Side-chain replacements in a minibinder against RecO

The target is the DNA repair protein RecO from Actinomycetota.

Target sequence: MLGSRPFGEADRIVMLFTRERGRVDAVVRGVRRTTSRWGGRLEPFNVADLVLYRGRSLHTVTSAQLVAGFPGLRARRESVAAAALVCEAAATLFPMEEAHERVFNLLGHALAQADAGFAGRAVEAPLVVGALVKLLHEAGYLPVLDRCVACGAGRVALAFSAARGGLLCEQCAGESVPISSRAIEILCSAVQCPLVELRSQLPTPAAAEALRHLHGLYQYHTGSRLRSLAFARS

Starting binder sequence: RFGAERVRAIVLRPIEFDNADEARQFLINHFRDIAQHLLDMLESGEITEDEYREYYAEARENFIEHYEAVQ

The two are predicted to dock like this:
Amino acid sequence: MLGSRPFGEADRIVMLFTRERGRVDAVVRGVRRTTSRWGGRLEPFNVADLVLYRGRSLHTVTSAQLVAGFPGLRARRESVAAAALVCEAAATLFPMEEAHERVFNLLGHALAQADAGFAGRAVEAPLVVGALVKLLHEAGYLPVLDRCVACGAGRVALAFSAARGGLLCEQCAGESVPISSRAIEILCSAVQCPLVELRSQLPTPAAAEALRHLHGLYQYHTGSRLRSLAFARS
Amino acid sequence: RFGAERVRAIVLRPIEFDNADEARQFLINHFRDIAQHLLDMLESGEITEDEYREYYAEARENFIEHYEAVQ
């Protein structure tokens, strides 16, 4: 009775997001041994070229070559928090073994920006808001931000509805969650700007507000909360 | 090519378990997801009834093997 269960003494299962196959789970044999042949290449957030022996439901990694290790990301708690949030969101929004090359590329870009670094806390970072809204967009859940989602009016929005998928004006707001004009500006910028531009924007409480609304949208569609938020807020 | 495939991957996270019950529940949920996917493929016509039975039997055998290995 040694090592990881159910997968052998020194084995573990890793969750992967692949360019060619989307999300897959794979066994890595011997990864926990002190003389591991993997040399850290299969640590979270690494990009690696792998050879998989395909199982129907569970694959096996037979070789790995590191492509990107993101040392700057690993050195900074808030970069790790951002990476964890974005990777968790992608894994839940795109859970099937099918290719989503744009999502794979978006994840790679987000990790590279987290590696380059950003100011302040992950939960106040425009980069994190941008990565999450772009993931939601790829999943088909882009919120309506240019008009009231209920009546189509262009008047000032006061609320955000996850169930309706966007902003609501004063007349349609009802019991929906309030949203500030500054958070709306952050969301619009996050949709339109590339991640590299968002990385250079300053942290702000309005970004944290925007992130809470995006998390509500994420929860509505997936039925799950982002567990990495507890780490990012601590 | 003997079932091997080259992919480029981002490592998301290890799948960790605090205890045997969590590991068993993971295996149950994983098998249930596979079984539902196979049923969807049968209903859509992507696989035949014979292929469905074969794939389901393989998935079941893998599930049992891993499930019984959990301490």

Nothing here is measured in the lab: the structures and outcomes are all computed predictions.

The first design makes the replacement N62D in the binder's second helix and scores about level with the starting binder. The asparagine has no steady partner, whereas the aspartate hydrogen-bonds to the backbone of target R56. The new bond brings no evident gain, so the starting binder remains the template, the best design so far and the one on which the next is built.

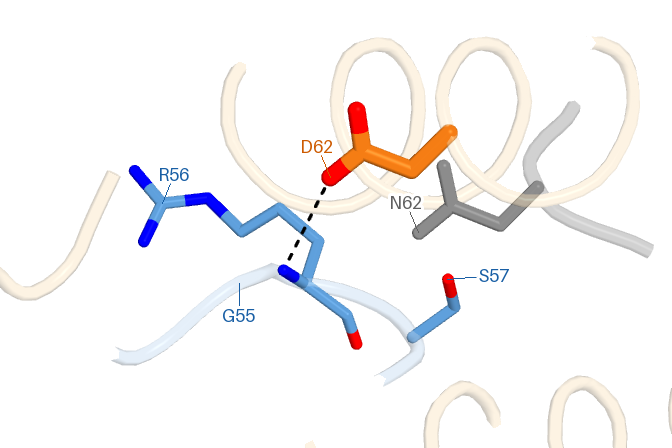
N62D beside target G55, R56 and S57, with the old side chain in gray, the new one in orange and target residues in blue. Each close-up shows one of several predicted models, with close polar atoms joined by dashes; the description keeps to bonds found in a majority of the models.

A9L, in the binder's strand, is predicted to destabilize the complex. The alanine rests against target L16 and L50 while its backbone pairs with target A48. With leucine, the binder cannot be placed reliably, so there are no new contacts to read. A reasonable inference is that this spot has room only for a small side chain. The template keeps A9.

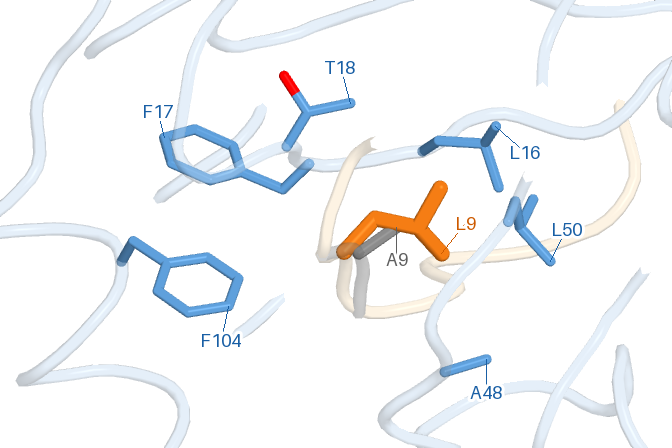
A9L among target L16, F17, T18, A48, L50 and F104.

F26W, in the first helix, leaves predicted binding about the same. The phenylalanine only grazes target I13 and D25, while the larger tryptophan packs against target I13 and L58. The binder also shifts, however, and its I15 loses contact with target M15. Gain and loss may cancel, and the replacement is not adopted here.

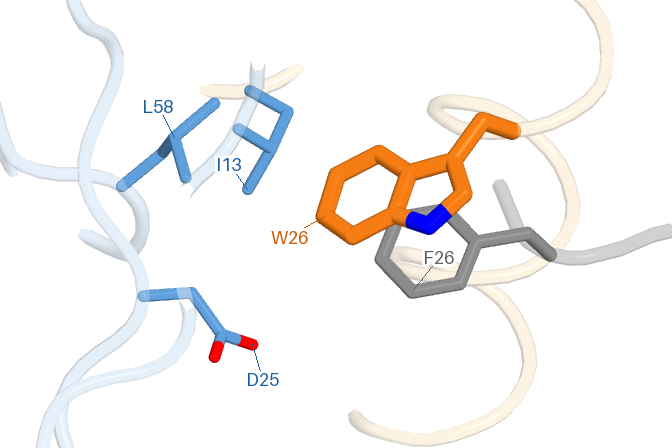
F26W with target I13, D25 and L58.

The design R8A+L12D+I34V scores below the template and is set aside. In the template, binder R8 forms a salt bridge with target D49 and lies against target R19, V47, V67 and F104. Binder L12 sits among target M15, L16, F17, C87 and A91, and binder I34 touches target S57. The altered binder has no trustworthy placement. Putting a charge in hydrophobic surroundings and removing the arginine's contacts are both plausible costs, but no single replacement can be blamed.

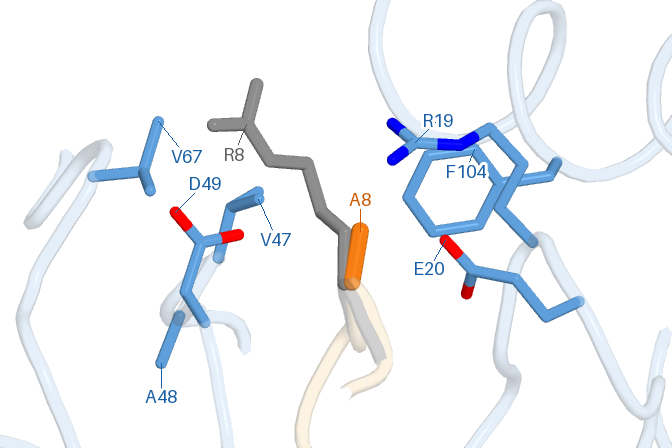
R8A with target R19, E20, V47, D49, V67 and F104.

With I15Y, at the end of the strand, the complex is predicted to be about as stable as before. Tyrosine preserves the isoleucine's backbone bond to target I13 and its packing against target I13, M15 and D25. It adds contact with target V14 and a hydrogen bond to target D25. The position seems to tolerate a ring without rewarding it, and I15 stays.

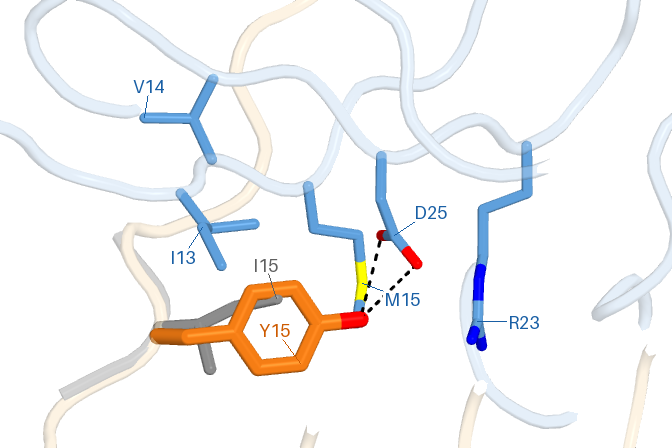
I15Y alongside target I13, V14, M15, R23 and D25.

I34M, in the first helix, scores on a par with the template. Methionine gives up the isoleucine's contact with target S57 and reaches target Y53 and G55 instead. This looks like an even trade, and the template is unchanged.

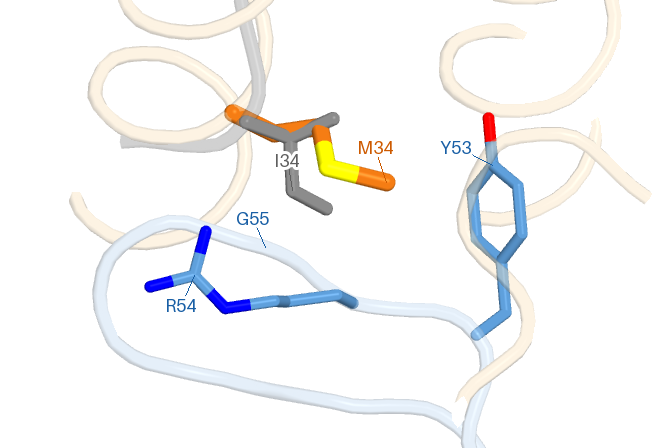
I34M near target Y53, R54 and G55, with the old binder laid onto the new pose.

E5A+R13K+P14V, all in the strand, is predicted to bind about as well as the template. Alanine at position 5 loses the salt bridge to target R21 but holds its backbone bond to target L52. Lysine at 13 meets target M15 just as arginine does. Valine at 14 extends the proline's contact with target R12 to target E43 and P44. These changes may offset one another or may each matter little, and the set is not kept.

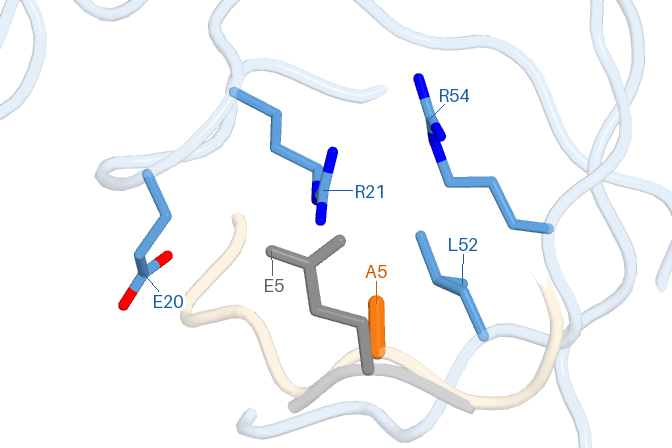
E5A with target E20, R21, L52 and R54.

P14V+E16R+H37R scores far above the template. Binder V14 again reaches target E43 and P44 as well as R12. In the loop after the strand, position 16 exchanges a salt bridge with target R32 for one with target E43, although the new arginine lies against the like-charged target R12. In the first helix, H37 leans on target M96, whereas R37 only brushes target P95.

Elsewhere, binder A23 meets target F7, binder H30 hydrogen-bonds to target D25, and binder N62 bonds to the backbone of target L58, while binder A9 loses target T18. The gain may therefore reflect better seating of both helices, but it cannot be assigned to one replacement. This design becomes the template, with all three carried forward.

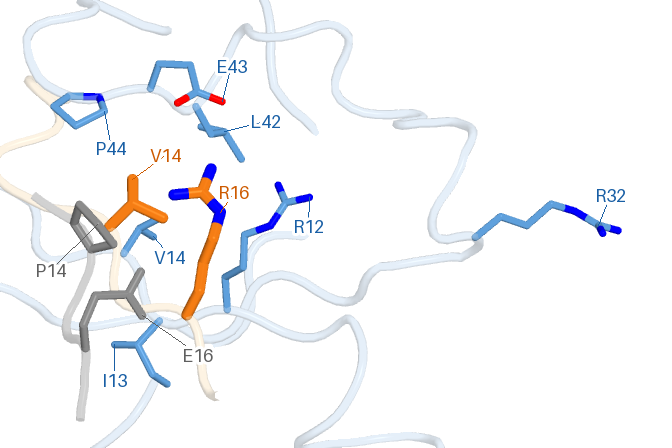
P14V+E16R with target R12, R32, E43 and P44.

E58A+V70L+Q71E is predicted to bind worse than this new template. In the second helix, position 58 still touches target R56, but no longer offers it an opposite charge. In the tail, V70 packs against target F7, whereas leucine only skims target R29, and position 71 loses its faint contact with target S4. Lost charge attraction or lost packing could be responsible, and none of the three is retained.

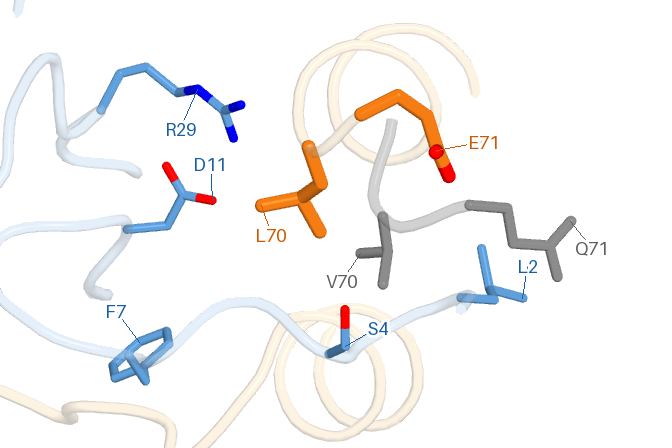
V70L+Q71E near target S4, F7, D11 and R29.

F26W, made this time on the updated template, is predicted to stabilize the complex. Phenylalanine packs against target I13 alone, while tryptophan spans target I13 and L58. Binder A9 regains target T18, and binder H66 gains a hydrogen bond to target R29. The shift and the lost I15 contact seen earlier do not recur, which may be why the larger ring now pays off. A replacement's value can depend on the rest of the sequence. W26 joins the template.

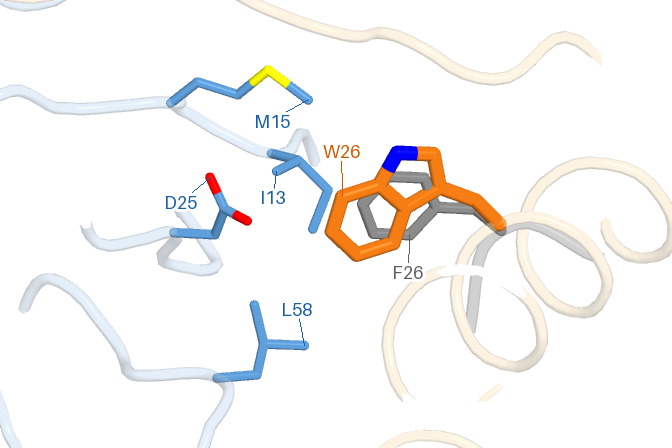
F26W with target I13, M15, D25 and L58.

H66N, in the second helix, scores below the template. The histidine lies against target V27 and L58 and hydrogen-bonds to target R29 and the L58 backbone. Asparagine makes only glancing contact with target F7 and L58. It is also polar, but apparently lacks the reach and flat ring needed to pack and bond at once. H66 stays.

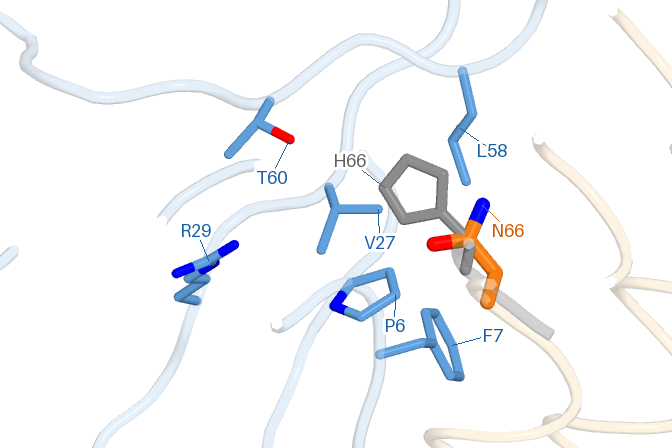
H66N among target F7, V27, R29 and L58.

Q71M, at the binder's last residue, makes no clear difference to predicted stability. Glutamine rests on target P6, while methionine hardly reaches target F7. Chain ends are often mobile, which may be why this contact counts for little. The template keeps Q71.

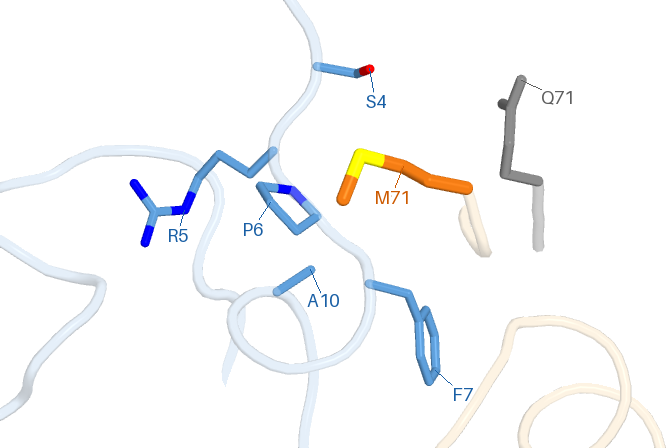
Q71M beside target S4, R5, P6 and F7.

E46D, in the loop between the helices, scores about the same as the template. Neither acidic side chain has a lasting contact with the target, so a neutral result is unsurprising. Binder F2 picks up a contact with target R56 to no evident benefit, and E46 remains.

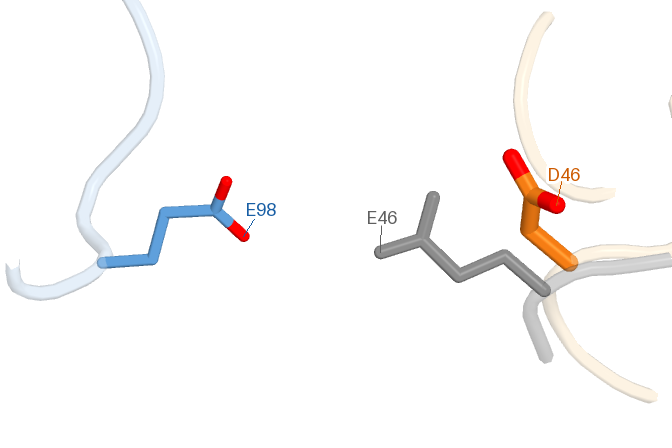
E46D with target E98.

A23M, in the first helix, is predicted to bind better and enters the template. Alanine touches target F7, whereas the longer methionine packs against target D11. Binder F17 also gains contact with target R12, while binder A9 loses target T18. The flexible side chain may fill space beside this target loop, though the contacts alone do not settle the cause.

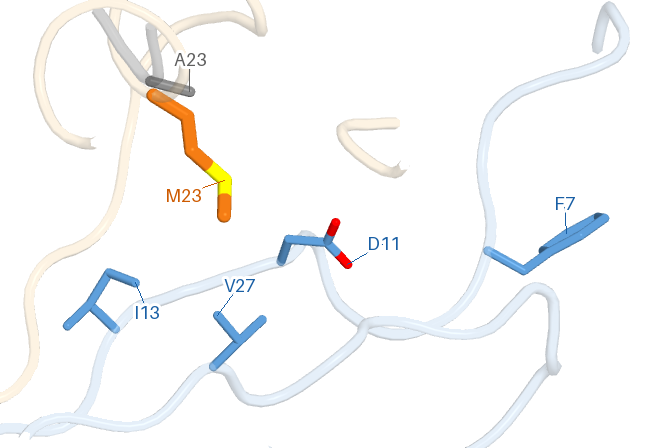
A23M with target F7, D11, I13 and V27.

R16E, which restores the starting residue, scores level with the template. Arginine bridges to target E43 but sits close to the positive target R12. Glutamate bridges to that R12 instead, and binder F17 loses its contact there. Either charge finds a partner, which suggests that R16 is not essential to the earlier large gain. The template keeps R16.

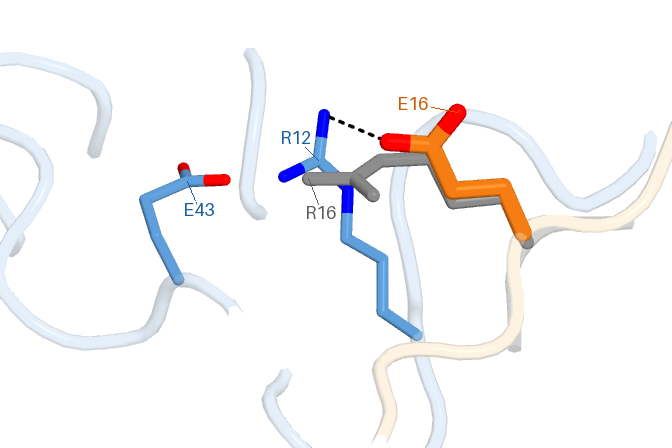
R16E with target R12 and E43.

The best design overall is the starting binder with P14V+E16R+A23M+F26W+H37R. It scores far above the start, and its interface is predicted with confidence.

Final binder sequence: RFGAERVRAIVLRVIRFDNADEMRQWLINHFRDIAQRLLDMLESGEITEDEYREYYAEARENFIEHYEAVQ

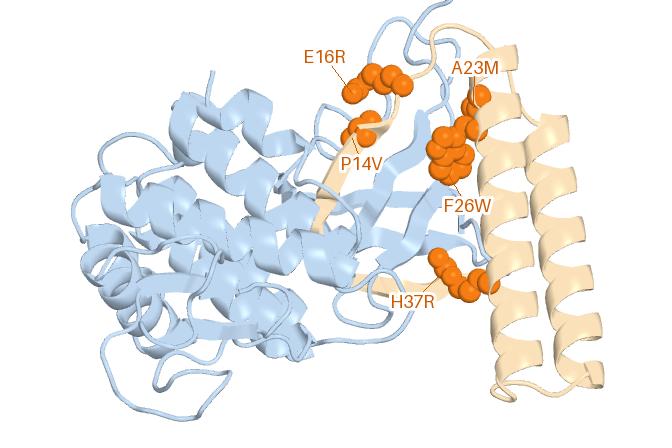
The whole final complex, with the target in pale blue, the binder in pale orange and the side chains that differ from the start as orange spheres.

The predictions favor a binder whose strand, roughly positions 5 to 15, pairs its backbone with RecO and presents hydrophobic side chains to it. Binder V7, I10, V11 and L12 meet target residues such as L16, F17, L50, F104 and L111, while binder R8 pairs with target D49. Position 9 does better with alanine than with leucine. Valine at 14 reaches target E43 and P44 and, like R37, belongs to the largest gain, though neither is tested alone. Position 16 accepts either charge.

On the helices, the predictions favor methionine at 23 against target D11, tryptophan at 26 across target I13 and L58 once V14, R16 and R37 are present, and histidine at 66 for both packing and hydrogen bonding near target V27, R29 and L58. The single replacements tried at binder positions 15, 34, 46, 62 and 71 offer little. The changes to avoid are added bulk at 9 and loss of the ring at 66. Less certainly, because the evidence comes from combined replacements, the predictions also argue against a charge at 12 and against giving up binder R8, E58 or V70.